The target is 3-hydroxyacyl-ACP dehydratase from Chitinophagaceae; the sequence may be one domain of it.

Target sequence: MLLQNNFFAIQATHTEAQRIVASCTIDPEHAIFEGHFPKQPVVPGVCMVQMIKEILEQGIGKKLFLRAASQLKFLQLLVPQKGAIITADLSWKTDDENRYILTASLLYEEKAVMKMNAHFTEM

Starting nanobody: QVQLVESGGGLVQPGGSLRLSCAASGFTIKYASMNWYRQVPGQGLEWVTSINFQGTPRYADSVKGRFTVSRDNPKSTVSLQMNSLKPEDTGVYYCMAVKVSRRVKKHWGQGTQVTVSS

Here is the predicted structure of the unmutated complex.
């Protein structure tokens, strides 16, 4: 599923060798919110994970496969609003087996909405 | 020192046009999202439009088709062309930059008054 420039859009990025910080917006009128939930749109957790994966792929320049999410915490509901800025903060390491070990957060108004530790491999 | 200065506000009749400008100093706007918000009397701060670091614009429904945002990175300016102005467009217009570095920071201008009235 390709969410970038459909469900969410990157507004600006800062990239270092093993870190990316991105400012993002989410389309509150996206069809996903018709099912989740008709009178109270809430960003699904799977969409947050996919957003992080796509931002990581852009930062690394490679297609990735999510092997495992070793920790995944949803700390607050994220209600989509037009123009609202979501910060993605990703840091990773590579191991000797060519795996990407990711630590990521999504923040809204300086409060963490979601935190994730996960392992990815190159596809 | 990051600074954003808006200009181009004023009094205009309904149906008229104004062009707002936001001059940035103390950082490069090349890597920032640039935004316009407005404070409408009796309402809270309202998002109007954004233009991302790649030049892609987005608009609030209330201004689509009437407003056009643009950026000129070499000149460190962002412009807002406002056509077919309505009395409900009256307010103080603020430029806001989302500067992304190791942290995401918002920087606000001081605002410029737009008044649409007969």
């Amino acid at each position: 599923m390709l969410l970038q420039n459909n469900f969410f859009a990157i507004q600006a990025t800062h990239t270092e060798a093993q870190r990316i910080v991105a400012s993002c917006t989410i389309d509150p009128e996206h069809a996903i919110f018709e099912g989740h939930f008709p009178k109270q749109p809430v960003v699904p957790g799977v969409c947050m994970v996919q957003m992080i994966k796509e931002i990581l792929e852009q930062g690394i320049g490679k297609k990735l496969f999510l092997r495992a999410a070793s920790q995944l915490k949803f700390l607050q509901l994220l209600v989509p609003q037009k123009g609202a800025i979501i910060t993605a903060d990703l840091s990773w390491k590579t191991d000797d087996e060519n795996r990407y070990i990711l630590t990521a957060s999504l923040l809204y108004e300086e409060k963490a909405v979601m935190k994730m530790n996960a392992h990815f491999t190159e596809m | 020192q990051v600074q954003l200065v808006e200009s181009g506000g004023g009094l205009v009749q309904p149906g008229g046009s104004l062009r707002l400008s936001c001059a940035a100093s103390g950082f490069t706007i090349k890597y920032a999202s640039m935004n316009w918000y407005r404070q409408v009397p009796g309402q809270g701060l309202e998002w109007v439009t954004s233009i991302n670091f790649q030049g892609t614009p987005r608009y609030a429904d209330s201004v689509k088709g009437r407003f056009t945002v643009s950026r000129d990175n070499p000149k460190s300016t962002v412009s807002l062309q406002m056509n077919s102005l309505k009395p409900e467009d009256t307010g103080v217009y603020y430029c806001m930059a989302v500067k992304v570095s190791r942290r995401v920071k918002k920087h606000w201008g001081q605002g410029t008054q737009v008044t649409v009235s007969s």

Every structure and every change in binding reported here was computed by a structure prediction model, not measured in a laboratory. Residues are numbered sequentially along each chain.

## Mutant 1: S33W, R102Q, V104P

S33W in CDR1 was combined with R102Q and V104P in CDR3, and the mutant scored far below the starting design, which remained the running best. In that design, S33 rested against target Q11, V104 lay against T87, and R102 formed a salt bridge with E16 while its backbone hydrogen-bonded to R19. The model could not place the mutant dependably, so its new contacts are unknown. Glutamine is uncharged and cannot replace the salt bridge, which may have contributed to the loss.

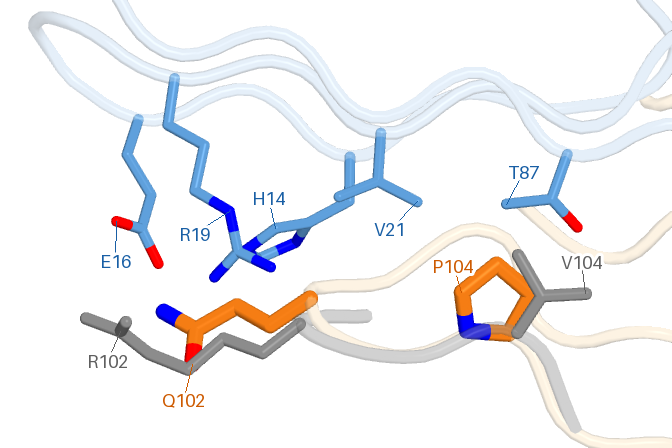
R102Q and V104P laid onto the earlier pose, near target residues H14, E16, R19, V21 and T87, with old side chains in gray, new ones in orange and the target in blue. Dashes in these pictures mark polar contacts in a single prediction; some don't hold up in repeat predictions, and the text doesn't count them.

## Mutant 2: N52E, V100Y

N52E in CDR2 and V100Y in CDR3 were made together. By the score this pair was far inferior to the running best, and neither mutation was kept. N52 had used its side chain to hydrogen-bond to the backbone of target I10 while touching Q11. V100 had been in contact with A12, T13, H14 and V21. No reliable pose emerged for the mutant. Tyrosine is much bulkier than valine, so crowding among those four residues is a plausible cause, but N52E could equally be responsible.

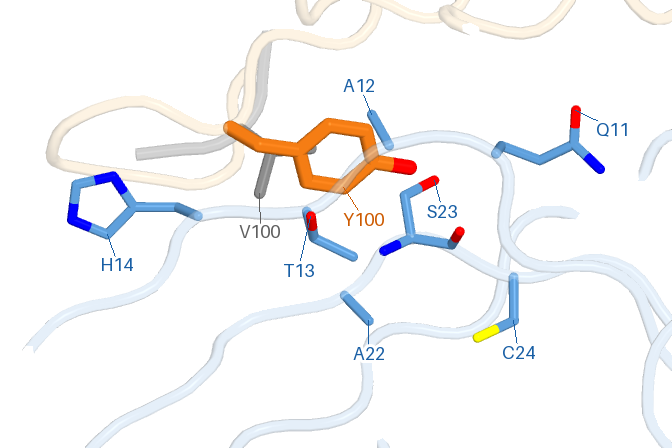
V100Y laid onto the earlier pose, near target residues Q11, A12, T13, H14, A22, S23 and C24.

## Mutant 3: Y31E, N52L

Y31E in CDR1 accompanied N52L in CDR2, and the modelled interaction got weaker; the starting design stayed in place. Y31 had only grazed target A12, whereas N52 bonded to the I10 backbone and lay against Q11. Although the mutant's pose was too uncertain to read, leucine has no polar group with which to make the bond to I10. That probably counted against it, though Y31E was not tested separately.

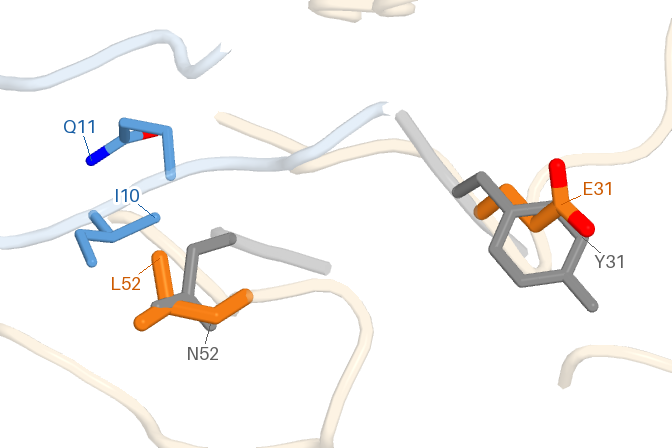
N52L and Y31E near target residues I10 and Q11.

## Mutant 4: N52Y, F53T

Two neighboring CDR2 residues changed, N52Y and F53T, and the mutant ranked better than the starting design, so it became the running best. Y52 gave up the bond to the I10 backbone but touched target A9 and Q11 and hydrogen-bonded to T25. F53 had lain against Q11 and A12. T53 preserved the backbone-to-backbone hydrogen bond with Q11, added one from its side chain to the Q11 backbone, and still touched A12. The additional polar contacts may account for the gain, but the pair cannot be separated.

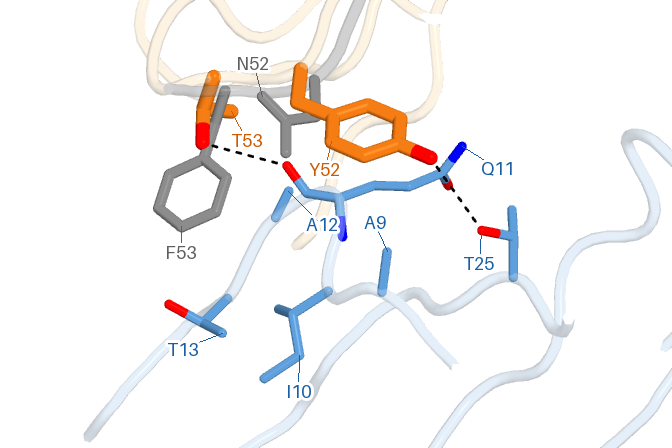
F53T and N52Y near target residues A9, I10, Q11, A12, T13 and T25.

## Mutant 5: T53R, V98L

With T53R in CDR2 and V98L in CDR3, binding was predicted to weaken greatly, and the running best was unchanged. T53 had held Q11 through two hydrogen bonds and touched A12; V98 had rested on target I85. The mutant had no trustworthy pose. Arginine is larger than threonine and carries a charge, so it may have fitted poorly beside A12, but V98L could also have done harm.

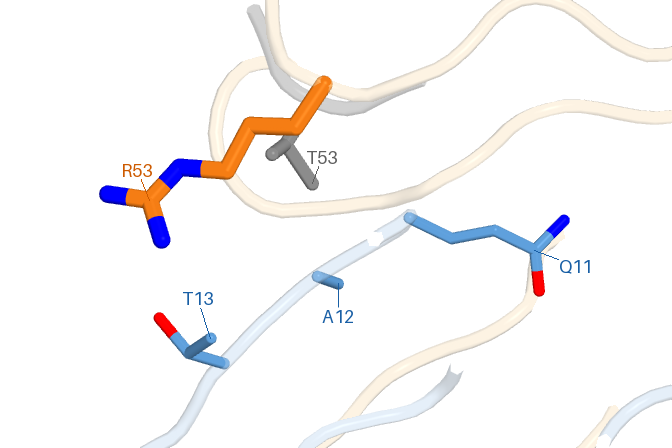
T53R laid near target residues Q11, A12 and T13.

## Mutant 6: Y31K, Y52N, T56L

Y31K in CDR1 joined Y52N and T56L in CDR2. This mutant ranked worse than the running best and was set aside. N52 still touched target Q11 but lost Y52's contact with A9 and its hydrogen bond to T25. The side-chain bond from T53 to the Q11 backbone also disappeared. K31 only skimmed A12, as Y31 had, and residue 56 had no lasting contact before or after. The lost polar contacts fit the result, without showing which mutation was to blame.

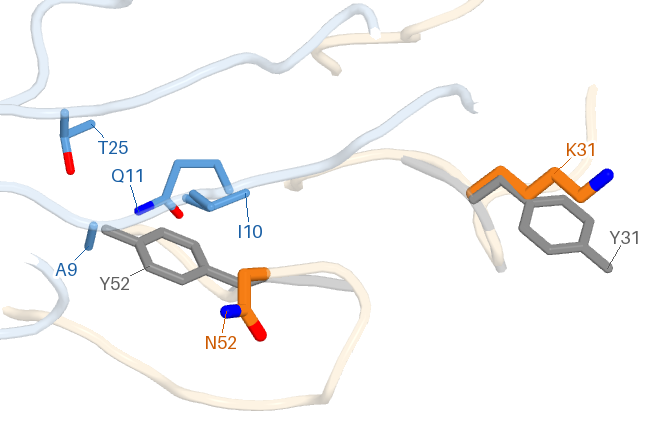
Y52N and Y31K near target residues A9, I10, Q11 and T25.

## Mutant 7: S33A, Y52N, R58E

S33A in CDR1 was combined with Y52N and R58E in CDR2, and the mutant scored far above the running best, replacing it. A33 kept the contact with target Q11. N52 lost Y52's bond to T25 but regained its side-chain bond to the I10 backbone. R58 had made only slight contact with N5 and A9, while E58 hydrogen-bonded to both Q11 and T25. Those new bonds are a likely contributor. Y52N had also appeared in a weaker mutant, so it is unlikely to explain the gain by itself.

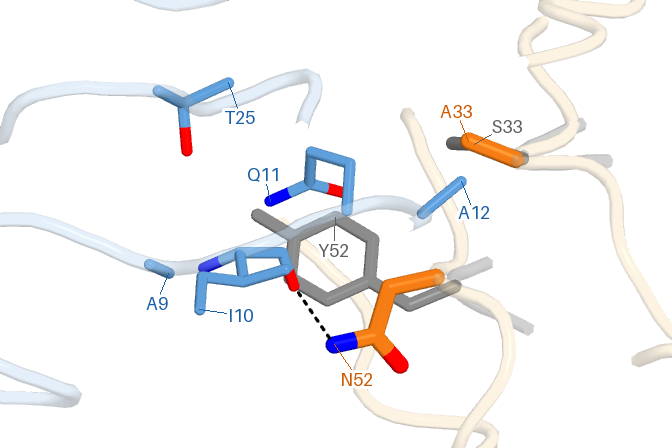
Y52N and S33A near target residues A9, I10, Q11, A12 and T25.

## Mutant 8: T53F, E58D, S101G

T53F and E58D in CDR2 were tested with S101G in CDR3; the combination was inferior by the score, and the running best stood. F53 touched target I10, Q11 and A12 and kept the backbone pairing with Q11, but lost the threonine side-chain bond. D58 exchanged its bonds to Q11 and T25 for a salt bridge with K82. Residue 101 continued to brush H14 and V21. Aspartate is one carbon shorter than glutamate, which may be why the two bonds were lost.

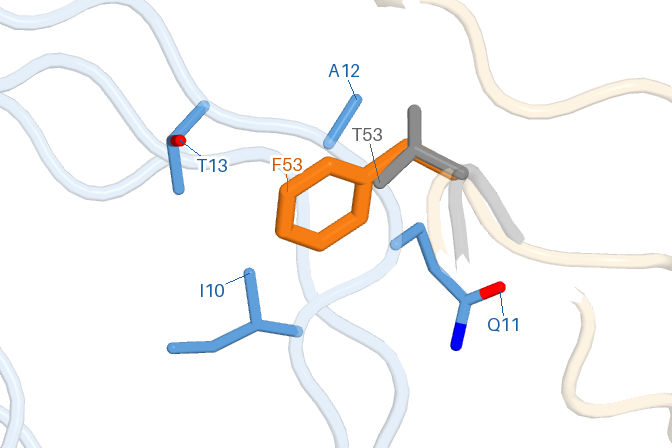
T53F near target residues I10, Q11, A12 and T13.

## Mutant 9: E58N, V98I, S101G

E58N in CDR2 came with V98I and S101G in CDR3, and the mutant ranked far worse than the running best, which did not change. N58 had no lasting contact with the target, so the bonds to Q11 and T25 were gone. I98 sat more firmly against I85 than V98 had, and G101 still grazed H14 and V21. Asparagine's shorter side chain may explain the missing bonds, although the other two mutations could have contributed.

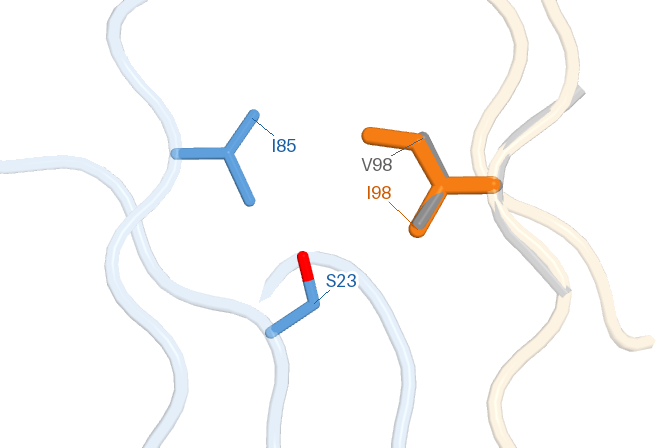
V98I near target residues S23 and I85.

## Mutant 10: Y31D, S101T, V104T

Y31D in CDR1 was made with S101T and V104T in CDR3. The modelled interaction became much weaker, and none of the three was carried forward. T104 actually gained contacts, touching target S23 as well as T87 and hydrogen-bonding to T87. D31 and T101 made the same slight contacts as the residues they replaced, while E58 lost its bond to Q11. These contacts do not explain so large a drop.

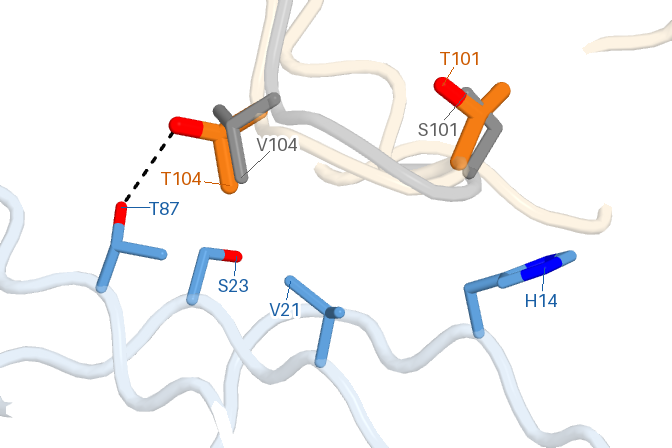
V104T and S101T near target residues H14, V21, S23 and T87.

## Mutant 11: V100L, R102L, V104S

Three CDR3 residues changed together, V100L, R102L and V104S, and the mutant scored far below the running best, which was retained. V100 had touched target A12, T13, H14 and V21, R102 had bridged to E16, and V104 had lain on T87. The model gave no dependable pose for the replacements. Leucine has no charge with which to hold E16, a probable part of the loss.

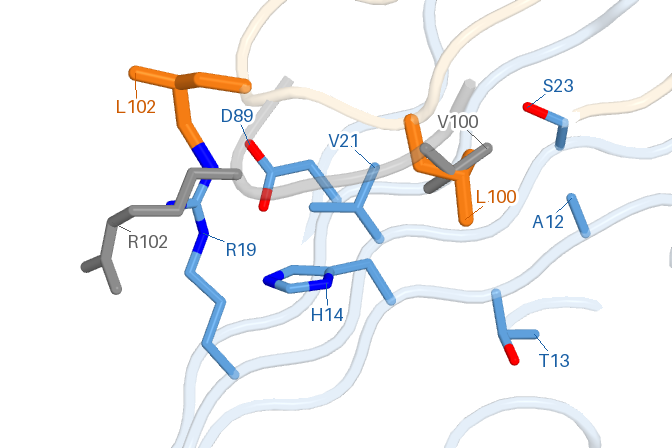
V100L and R102L laid near target residues A12, T13, H14, R19, V21, S23 and D89.

## Mutant 12: Y59E, M96L, R102W

Y59E in CDR2 was joined by M96L and R102W in CDR3, and binding was predicted to weaken sharply; the running best held. W102 kept the backbone hydrogen bond to target R19 but lost the salt bridge with E16. E58 no longer bonded to Q11, and the slight contacts of Y59 with K82 and M96 with I85 vanished. Loss of the charge pairing with E16 is the clearest candidate cause, though not an isolated one.

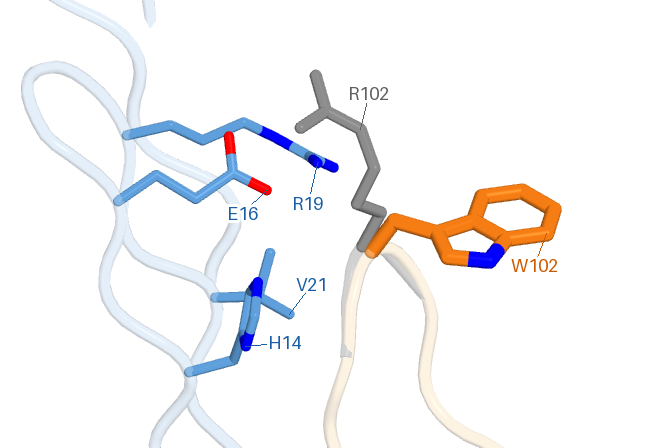
R102W near target residues H14, E16, R19 and V21.

## Mutant 13: Y31F, A33G, E58Q

Y31F and A33G in CDR1 were paired with E58Q in CDR2, and the mutant ranked below the running best, which was kept. F31 still skimmed target A12. G33 made only a light contact with Q11 and A12, and Q58 kept the bond to T25 but not the one to Q11. Elsewhere N35 and S50 gained hydrogen bonds to Q11, and Y37 gained one to the G83 backbone. Glycine's lack of a side chain may have cost contact at Q11, but the new bonds make the result hard to explain.

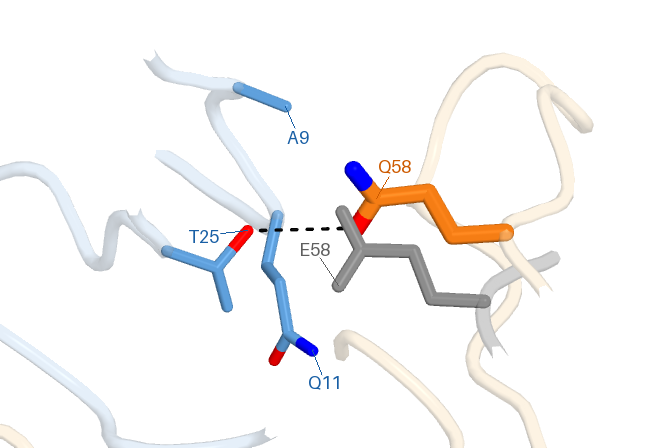
E58Q near target residues A9, Q11 and T25.

## Mutant 14: A33Q, E58Q, Y59E

A33Q in CDR1 was tested with E58Q and Y59E in CDR2, and the score was essentially level with the running best, which therefore stayed. Q33 touched target Q11 and I85 and hydrogen-bonded to S23. Q58 again bonded only to T25, E59 grazed K82 as Y59 had, and N52 lost its bond to the I10 backbone. The new polar contact at S23 may have offset the lost bonds.

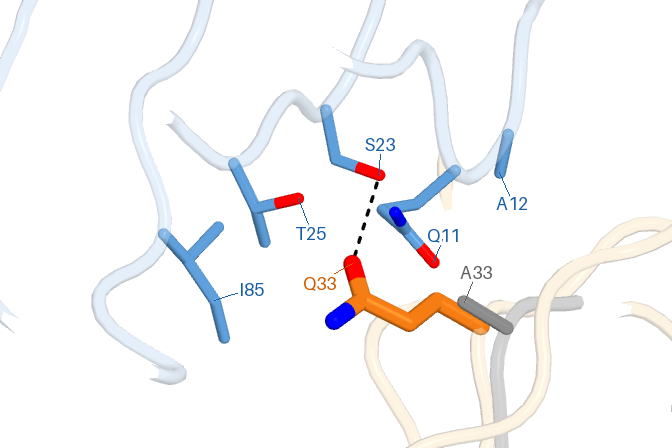
A33Q near target residues Q11, A12, S23, T25 and I85.

## Mutant 15: K30S, T53Y, S101F

K30S in CDR1, T53Y in CDR2 and S101F in CDR3 were introduced together, and the mutant was superior by the score, becoming the new running best. Y53 touched target I10, Q11, A12 and T13, kept the backbone pairing with Q11, and hydrogen-bonded to Q58. F101 settled against H14, while V100 gave up its own contact there. Residue 30 had no lasting contact either way. Tyrosine offers both an aromatic ring and a polar hydroxyl, which plausibly helped at position 53, but S101F may share the credit.

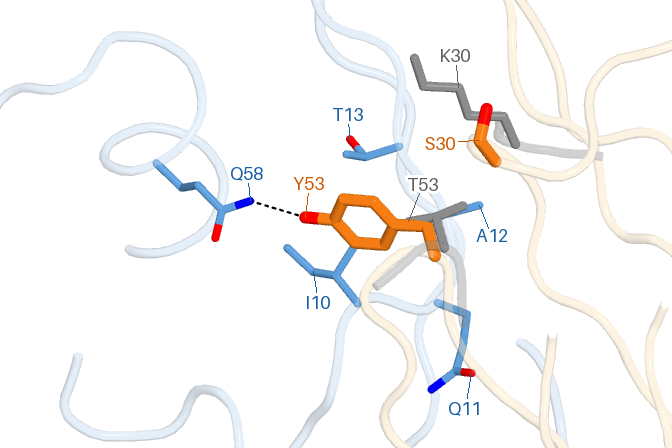
T53Y and K30S near target residues I10, Q11, A12, T13 and Q58.

## Final design

The last mutant was the overall best, and its predicted binding was far stronger than the starting design's. It differs from the start by K30S, S33A, F53Y, R58E and S101F.

Final nanobody: QVQLVESGGGLVQPGGSLRLSCAASGFTISYAAMNWYRQVPGQGLEWVTSINYQGTPEYADSVKGRFTVSRDNPKSTVSLQMNSLKPEDTGVYYCMAVKVFRRVKKHWGQGTQVTVSS

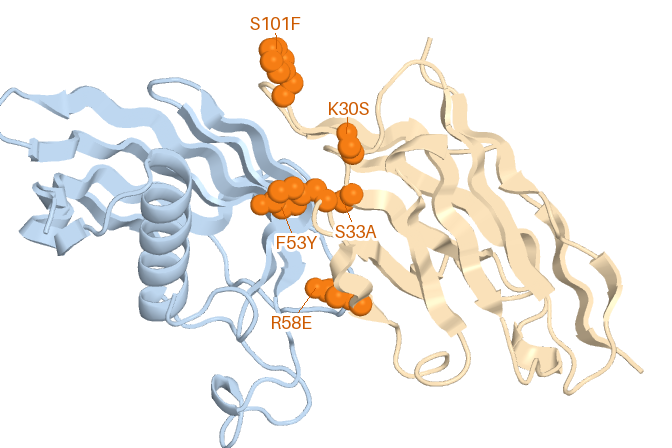
The whole final complex, with the target in pale blue, the binder in pale orange and the side chains that differ from the start as orange spheres.

## What this target wants from a binder

The predictions favor a CDR2 that grips the target strand around I10, Q11 and A12. Position 53 suits tyrosine, which combines broad contact with a polar group; phenylalanine and threonine were workable, while arginine appeared only in a much weaker mutant. Position 52 suits asparagine, though tyrosine also served in one context. Glutamate at position 58 reaches Q11 and T25. Glutamine was tolerated in one combination, but the mutants with the shorter aspartate and asparagine scored lower.

In CDR3, R102 is best left as arginine to pair with E16: glutamine, leucine and tryptophan all came in much weaker mutants. Valine is also the safer choice at 98, 100 and 104, since every mutant that replaced one scored far lower, always alongside other mutations. Phenylalanine at 101 gives contact with H14 and came with a gain. At position 33, small alanine works and glutamine was tolerated, whereas the mutants with tryptophan and glycine lost ground. Y31 is worth keeping, although its contact is slight and its replacements were never tested alone. W47, against K82 and G83, and D61, paired with K82, also belong to the predicted interface, but neither was varied.